Scientist: This site on bacterial dihydrofolate reductase mixes greasy side chains with exposed loop backbone and charged groups. How does a binder cover the greasy parts while giving the polar ones partners to replace the water they lose? The starting point is a 69-residue minibinder.

The target sequence is MKLTLIAAIGKNRELGKNNDMIWHLPQDLKFFRQETSGHTIVMGRKTFESLPGKLPKRHHVVISRTCKDLGEDIEMCESVEEFMKRYKDVDEEIYCIGGGMIYSEMLKYASRLVLTQIDADADAEVYFPEFDESLYNKKILSNIEENGVFYQHVEYTLK

The starting binder is MSRLQRRWLEWVKENRSPEMYELAKKKYMLFLEMVGTDDYPEGAIRHFARVKMGYNQKRIDRLVERLKQ

Co-folded model of the target and the binder:
């Protein structure tokens, strides 16, 4: 398995507030779709509940210790450890789409981070984990301005 | 907008709070943006009813069936 973490973060690694995204950025949502379509996506239960629905052309894996069923065609895992056991030897790229606790637990397994880095701050309840940038090759994929917000798509690839 | 999605939003407007209606509209727009096509109008309705309204599977099935009539 190749594990990629994909997230949109503010200046201080802000992810979300009130179980919702802080910024509404349509071009970033298109980028997310382009990156994840055709892939397995893994997430925590709160992130699954924040989605507007199952996303077509993506296999959903939801990590929860307490929930056993979230609907048709949703694969449930009890933990990150169980997920790693199931997918360790699977030859595919898998995208972790959050939230904060799942990103923190998955970071040590990730070979790639695909981050939307938003040039703004906000009051947030959930944050992306700190990571040592010196462990990665950094590549700026794009520079975008929309809805009064500047942001970049940045790829970090493990050295 | 599909006939099913229009009936869904009308149902929410008539049967739930104004805040729930605005949320349902927001989530549908988010769905279209994240999907790029309207492949899952029923799936988005089912998801919203489960996670935002707390409905069980049987209640969701009956609601969706009624909206399709």
């Amino acid at each position: 398995m190749k594990l990629t973490l994909i997230a949109a973060i503010g200046k201080n690694r802000e992810l979300g507030k009130n179980n919702d995204m802080i910024w509404h950025l349509p071009q970033d949502l298109k980028f997310f779709r382009q990156e994840t379509s055709g892939h397995t996506i893994v997430m925590g239960r709160k992130t699954f509940e924040s989605l507007p629905g199952k996303l077509p052309k993506r296999h959903h894996v939801v990590i929860s210790r307490t929930c056993k069923d979230l609907g048709e065609d949703i694969e449930m895992c009890e933990s990150v450890e169980e997920f790693m056991k199931r997918y360790k030897d699977v030859d595919e790229e898998i995208y972790c789409i959050g939230g904060g606790m799942i990103y923190s637990e998955m970071l040590k397994y990730a070979s790639r981070l695909v981050l939307t880095q938003i040039d703004a701050d906000a009051d947030a309840e959930v944050y992306f984990p700190e990571f040592d940038e010196s462990l990665y090759n950094k590549k700026i994929l794009s520079n975008i301005e929309e809805n009064g917000v500047f942001y970049q798509h940045v790829e970090y690839t493990l050295k | 907008m599909s006939r099913l999605q229009r009936r869904w939003l009308e149902w929410v407007k008539e049967n739930r709070s104004p805040e729930m209606y605005e949320l349902a509209k927001k989530k549908y727009m988010l769905f279209l943006e994240m999907v790029g096509t309207d492949d899952y109008p029923e799936g988005a309705i089912r998801h919203f009813a489960r996670v935002k309204m707390g409905y069980n599977q049987k209640r969701i099935d009956r609601l969706v069936e009624r909206l399709k009539q």

Colleague: All the structures and binding outcomes here come from computation, not measurement. The binder's second helix lies against the target's Met21, Leu29, Phe32, Pro52 and Leu55, while its third meets the target from Phe48 to Gly53. Each round is compared with the reference, the best design so far.

Scientist: Are leucine in place of Phe31 and isoleucine in place of Leu32, in the binder's second helix, likely to harm binding?

Colleague: Yes, likely very harmful. In the reference, Phe31 rests against the target's Pro52, while Leu32 has no lasting contact. The variant has no reliably predicted bound arrangement. Aromatic rings stack well on proline, so losing one may matter, but the changes aren't separated.

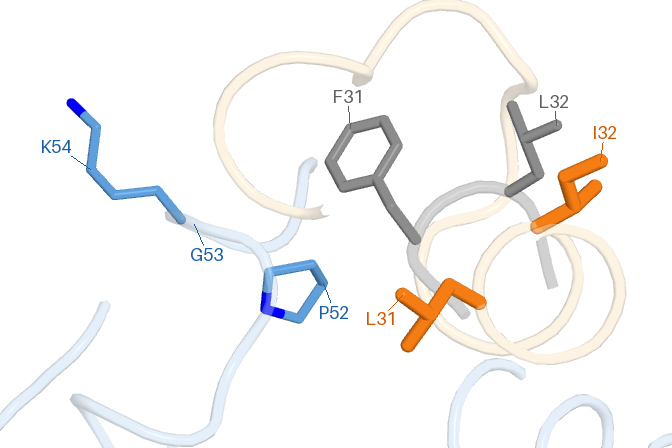
Leucine in place of Phe31 and isoleucine in place of Leu32, with old side chains gray, new ones orange, and target Pro52, Gly53 and Lys54 blue. Each close-up shows one of several predicted models, with close polar atoms joined by dashes; a bond that most other predictions lack is treated as absent in the text.

Scientist: How would you describe the impact of valine in place of Phe31 alone?

Colleague: Negative, most likely. Valine still reaches the target's Pro52, but binder Leu30 leaves target Leu29, and binder His47 loses its hydrogen bond to the backbone of target Phe48. The larger ring may help seat both helices.

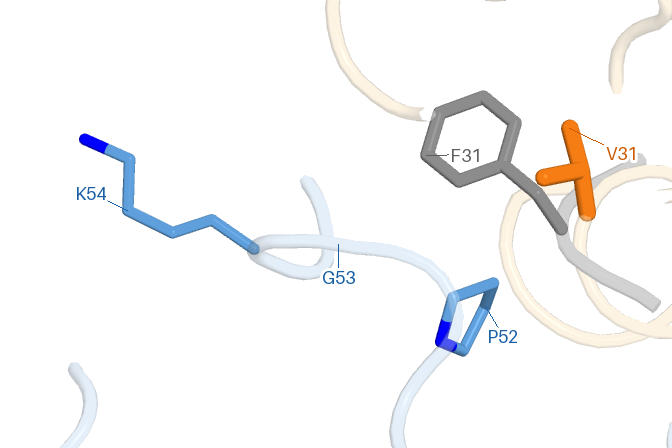
Valine in place of Phe31, beside target Pro52, Gly53 and Lys54.

Scientist: True or false: with glutamate in place of Met34, the binder holds less tightly than the reference.

Colleague: True, it is predicted to bind far less tightly. Met34, on the second helix, nestles among the target's Leu29, Phe32, Pro52 and Leu55. With glutamate, no convincing complex emerges, presumably because burying a carboxylate among nonpolar groups is costly.

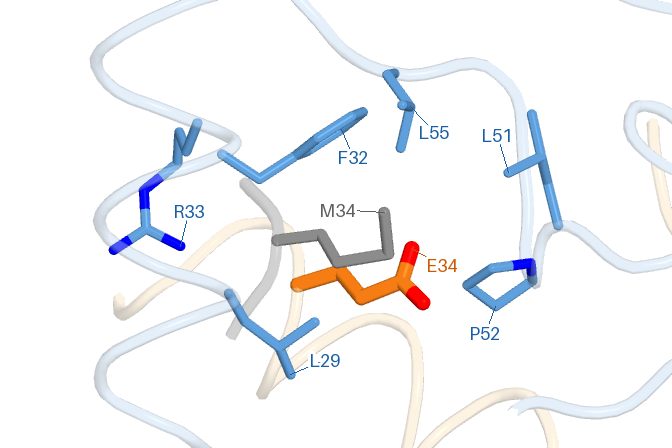
Glutamate in place of Met34, among target Leu29, Phe32, Pro52 and Leu55.

Scientist: If a binder with valine in place of Phe31 and phenylalanine in place of Lys52 were built, would it beat the reference?

Colleague: Probably not; it would fall short. Valine keeps contact with target Pro52, but binder His47 again loses its bond to target Phe48. On the third helix, Lys52 only grazes target Glu49, and phenylalanine finds no steady partner, so it offers no evident compensation.

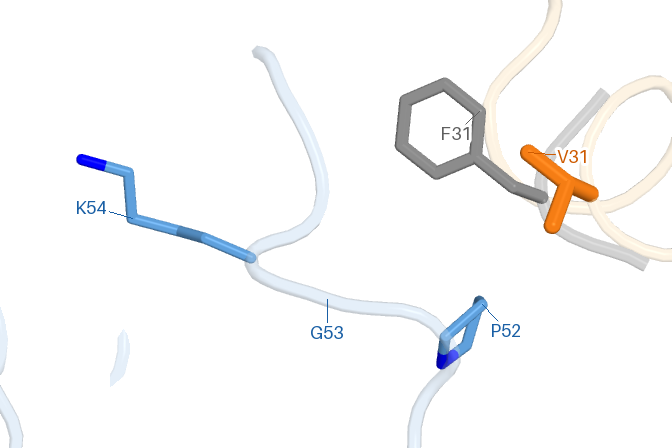
Valine in place of Phe31, near target Pro52, Gly53 and Lys54.

Scientist: Is histidine in place of the binder's Gly43 likely to be harmful?

Colleague: No, likely beneficial. Glycine at this third-helix position makes no lasting contact, whereas histidine lies against the target's Lys54. That contact may help, and replacing flexible glycine may also steady the helix. The His43 design becomes the reference.

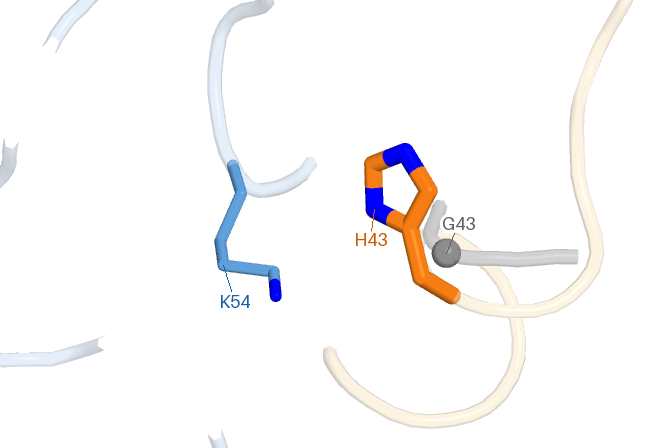
Histidine in place of Gly43, beside target Lys54.

Scientist: What impact would glutamine in place of the binder's Glu33 have?

Colleague: Negative, most likely. Both residues touch target Leu29 from the second helix and keep a backbone hydrogen bond with target Arg33. Only glutamate touches and hydrogen-bonds to target His24. Since the two are similar in size, the charged acceptor probably suits that histidine better. Glu33 stays.

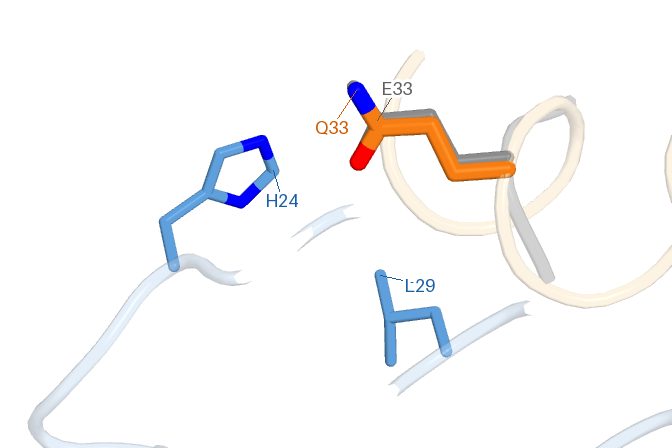
Glutamine in place of Glu33, near target His24 and Leu29.

Scientist: True or false: lysine in place of both Ala44 and Arg50, on the binder's third helix, weakens binding.

Colleague: True, and the predicted loss is large. In the reference, Ala44 brushes target Pro52 and Gly53, and Arg50 brushes target Leu70. The variant cannot be placed with confidence. A long, charged side chain at 44 might crowd the target loop, but either change could be responsible.

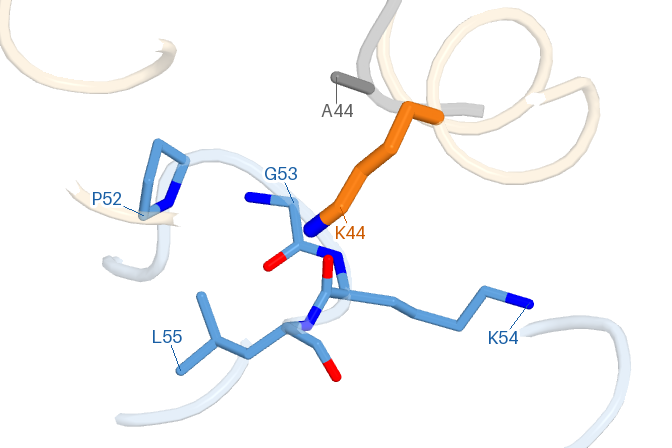
Lysine in place of Ala44, overlaid on the earlier design's pose near target Pro52 through Leu55.

Scientist: Would a binder with aspartate in place of His43 and phenylalanine in place of Ala44 beat the reference?

Colleague: Most likely, yes. Aspartate trades histidine's contact with target Lys54 for glancing ones with target Gly53, Lys54 and Pro56. Phenylalanine presses on target Pro52, which alanine only skims. Binder Tyr40 gains contact with target Pro56, although binder Lys27 loses its hold on target Ser50 and Pro52, and binder Leu30 leaves target Leu29. Covering the prolines may outweigh those losses. Both changes carry forward.

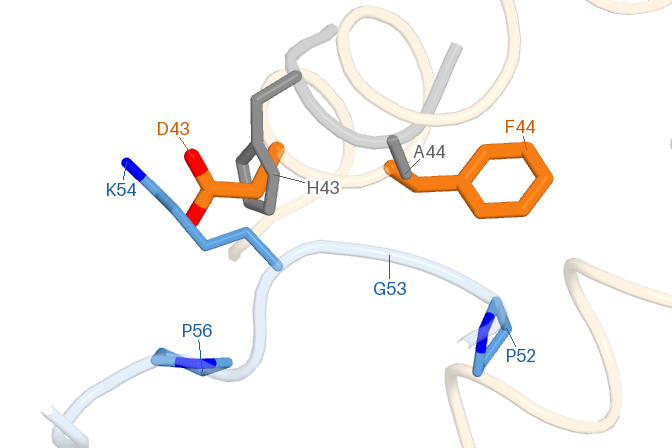
Aspartate in place of His43 and phenylalanine in place of Ala44, near target Pro52, Gly53, Lys54 and Pro56.

Scientist: Is putting histidine back in place of Asp43 likely to hurt?

Colleague: No, likely neutral. Histidine sits more fully against target Lys54 and Pro56, yet the extra contact brings no predicted advantage. This points indirectly to Phe44 for the previous gain, at least in that sequence context. The reference keeps Asp43.

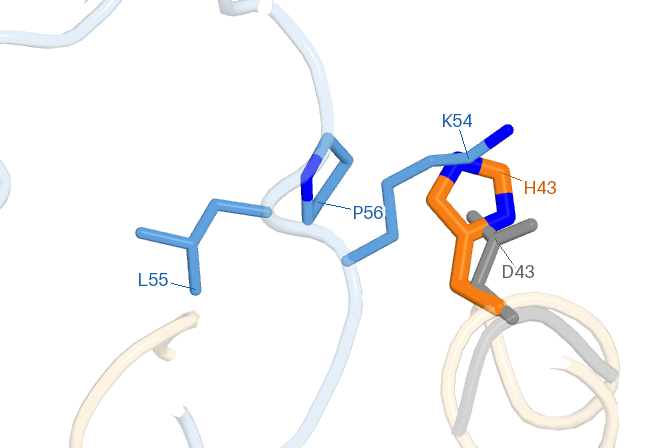
Histidine in place of Asp43, beside target Lys54, Leu55 and Pro56.

Scientist: How would you describe the impact of glutamate in place of both His47 and Arg50 in the binder?

Colleague: Strongly negative, most likely. From the third helix, His47 hydrogen-bonds to the backbone of target Phe48 and Leu51 and touches target Phe48 and Gly53, while Arg50 leans on target Leu70. The variant has no dependable binding mode. Charged glutamate cannot donate hydrogen bonds to backbone carbonyls, which may be part of the reason.

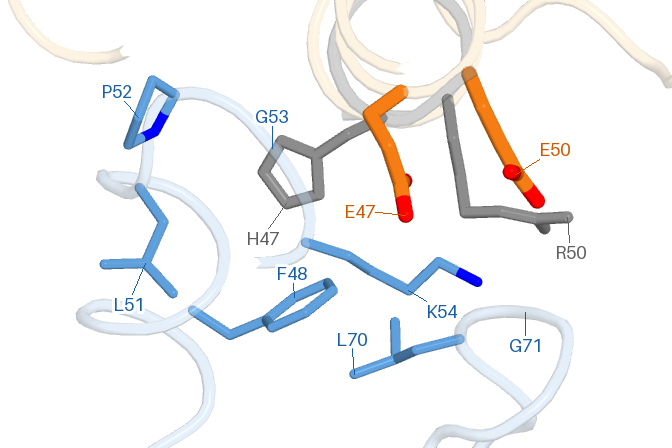
Glutamate in place of His47 and Arg50, near target Phe48, Leu51, Gly53 and Leu70.

Scientist: True or false: a binder with valine in place of Phe31 and arginine in place of Lys52 binds less tightly than the reference.

Colleague: True, far less tightly by prediction. Phe31 now covers target Pro52 and Gly53, while valine reaches only the proline. Arginine, like lysine, skims target Glu49, and also brushes target Ser50. Binder Lys27 and Phe44 gain contacts, but the binder loses its His47 bond to target Phe48 and its packing against target Pro56 and Leu70, suggesting that it sits differently.

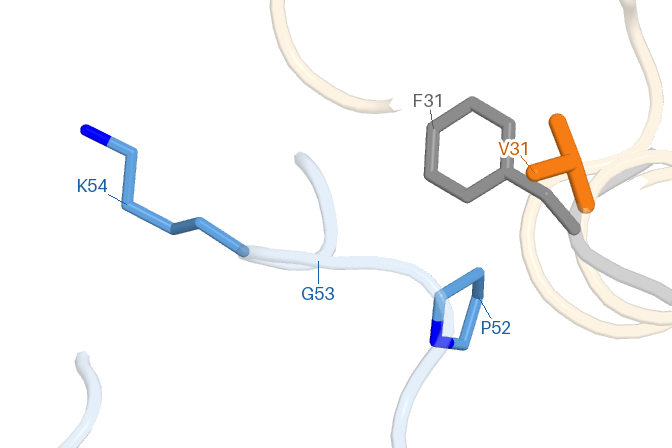
Valine in place of Phe31, with target Pro52, Gly53 and Lys54.

Scientist: Suppose the binder had glutamate in place of Lys26 and leucine in place of Phe44. Would it beat the reference?

Colleague: Probably not; it would fall far short. Lys26, on the second helix, forms a salt bridge with target Asp20. Glutamate instead hydrogen-bonds to target His24, and binder Glu33 loses its own bond there. Leucine preserves position 44's contact with target Pro52, though binder Leu30 slips off that proline. Charge reversal is a plausible cause, but it isn't isolated.

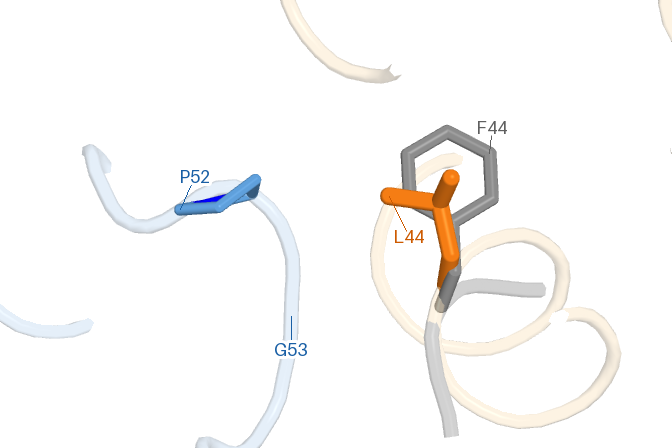
Leucine in place of Phe44, beside target Pro52 and Gly53.

Scientist: Are isoleucine in place of Phe44 and glutamate in place of His47 likely to harm the binder?

Colleague: Yes, likely very harmful. The reference uses these residues to cover target Pro52 and bond to the backbone of target Phe48 and Leu51; the variant yields no trustworthy complex. Both designs with Glu47 behave this way, which casts suspicion on it, although each carries a second change.

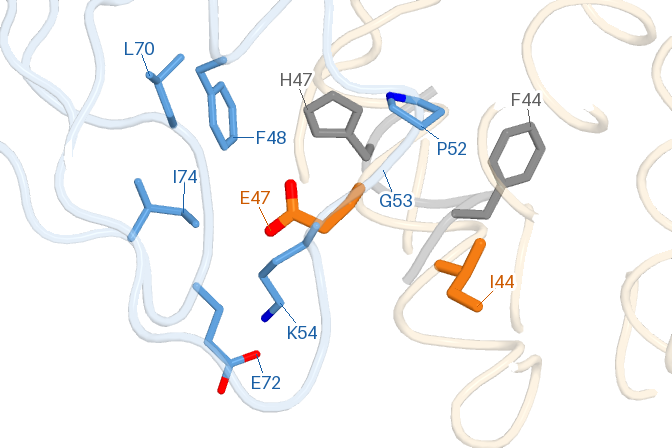
Isoleucine in place of Phe44 and glutamate in place of His47, overlaid on the earlier design's pose near target Phe48, Pro52 and Gly53.

Scientist: What is the impact of phenylalanine in place of the binder's Lys27, with glutamate in place of its Tyr40?

Colleague: Very negative, most likely. On the second helix, phenylalanine settles against target Ser50 and Pro52, which lysine only grazes. However, Tyr40, in the binder's loop, rests on target Pro56, and glutamate makes no stable contact. Binder Phe31 also leaves target Gly53, and binder Arg50 leaves target Leu70. The new ring apparently cannot offset these losses.

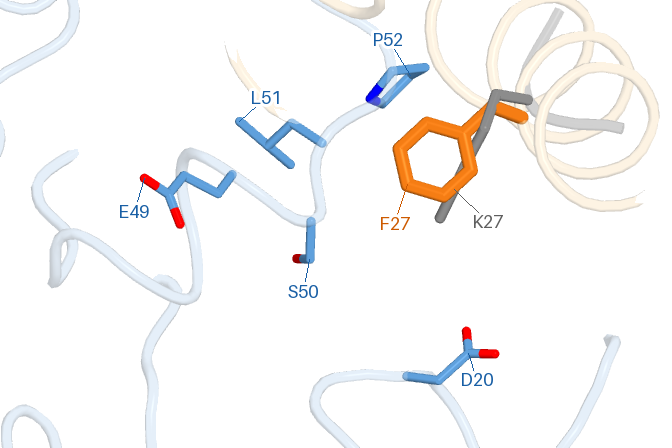
Phenylalanine in place of Lys27, near target Asp20, Ser50 and Pro52.

Scientist: True or false: glutamine in place of Phe31 and phenylalanine in place of His47 loosen the binder's grip.

Colleague: True, binding is expected to be much weaker. Glutamine keeps target Pro52 but loses Gly53. Phe47 touches target Phe48, Pro52, Gly53 and Lys54, yet cannot make histidine's hydrogen bonds. New bonds to the target backbone appear elsewhere, while contacts with target Leu29 and Pro56 disappear. Swapping polar and nonpolar character may mismatch both positions.

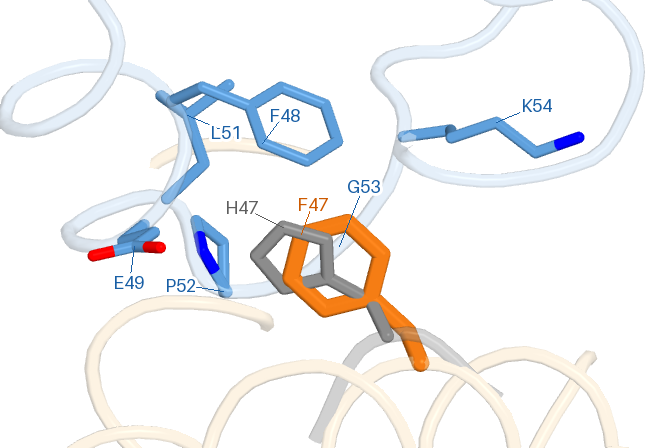
Phenylalanine in place of His47, near target Phe48, Leu51, Pro52 and Gly53.

Scientist: Would a binder built with glutamate in place of Lys27 and alanine in place of Phe31 outdo the reference?

Colleague: Probably not; it would fall far behind. Lys27 lightly touches target Asp20, Ser50 and Pro52; glutamate is similarly peripheral but no longer reaches the aspartate. Alanine retains target Pro52 without Gly53, and binder Leu30 loses target Met21. Both charge repulsion and the missing ring could contribute.

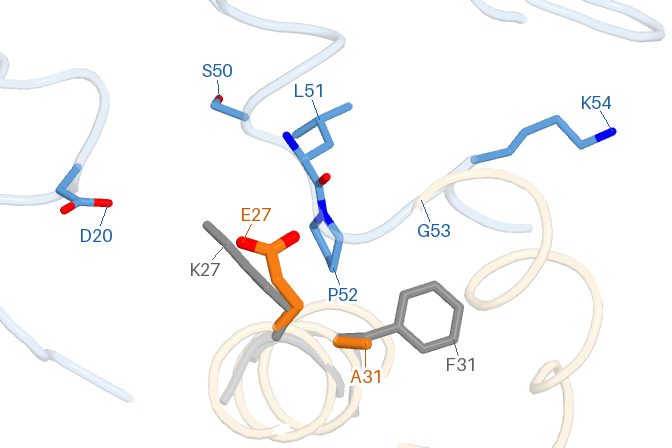
Glutamate in place of Lys27 and alanine in place of Phe31, near target Asp20, Ser50, Pro52 and Gly53.

Scientist: Are arginine in place of the binder's Lys13 and alanine in place of its Phe44 likely to be harmful?

Colleague: No, likely beneficial. Neither residue at 13, on the first helix, has a steady target contact, and alanine merely brushes target Pro52 and Gly53, so the local contacts don't explain the gain. Elsewhere, binder Lys27 regains target Pro52 and its bond to the Ser50 backbone, and binder Asp43 forms a backbone-to-backbone hydrogen bond with target Lys54. The pair may let the binder settle differently, though neither change can take sole credit. Both are kept.

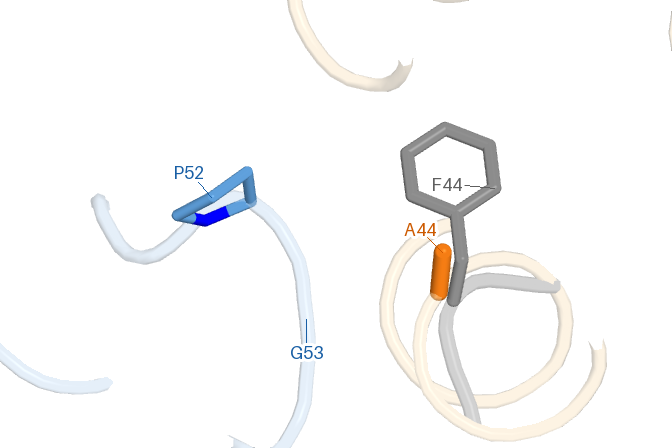
Alanine in place of Phe44, beside target Pro52 and Gly53.

Scientist: Which design is best overall?

Colleague: That one, which is predicted to bind far better than the start and has a confidently modelled interface. Its net changes are arginine in place of Lys13 and aspartate in place of Gly43.

Its sequence is MSRLQRRWLEWVRENRSPEMYELAKKKYMLFLEMVGTDDYPEDAIRHFARVKMGYNQKRIDRLVERLKQ

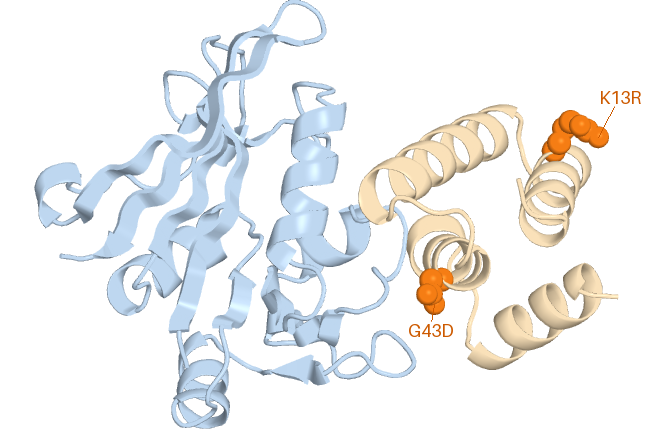
The final complex, with the target pale blue, the binder pale orange, and side chains that differ from the start as orange spheres.

Scientist: So what does this target want from a binder?

Colleague: The predictions favor a nonpolar center, with binder Met34 in the patch around target Leu29 and Phe32, an aromatic Phe31 over target Pro52, and binder Leu30 against target Met21. Beside it, they favor a carboxylate at 33 for target His24, and histidine or aspartate rather than glycine at 43, next to target Lys54.

With less certainty, because the evidence comes from paired changes, they favor binder His47 bonding to the target backbone, Lys26 pairing with target Asp20, and Tyr40 covering target Pro56. Binder position 44 accepts alanine or phenylalanine, depending on context.

They argue against shrinking the binder's Phe31, neutralizing Glu33, or putting glutamate at 34, and probably at 26, 40 or 47. Extra packing is not expected to help reliably when it comes at the cost of those interactions.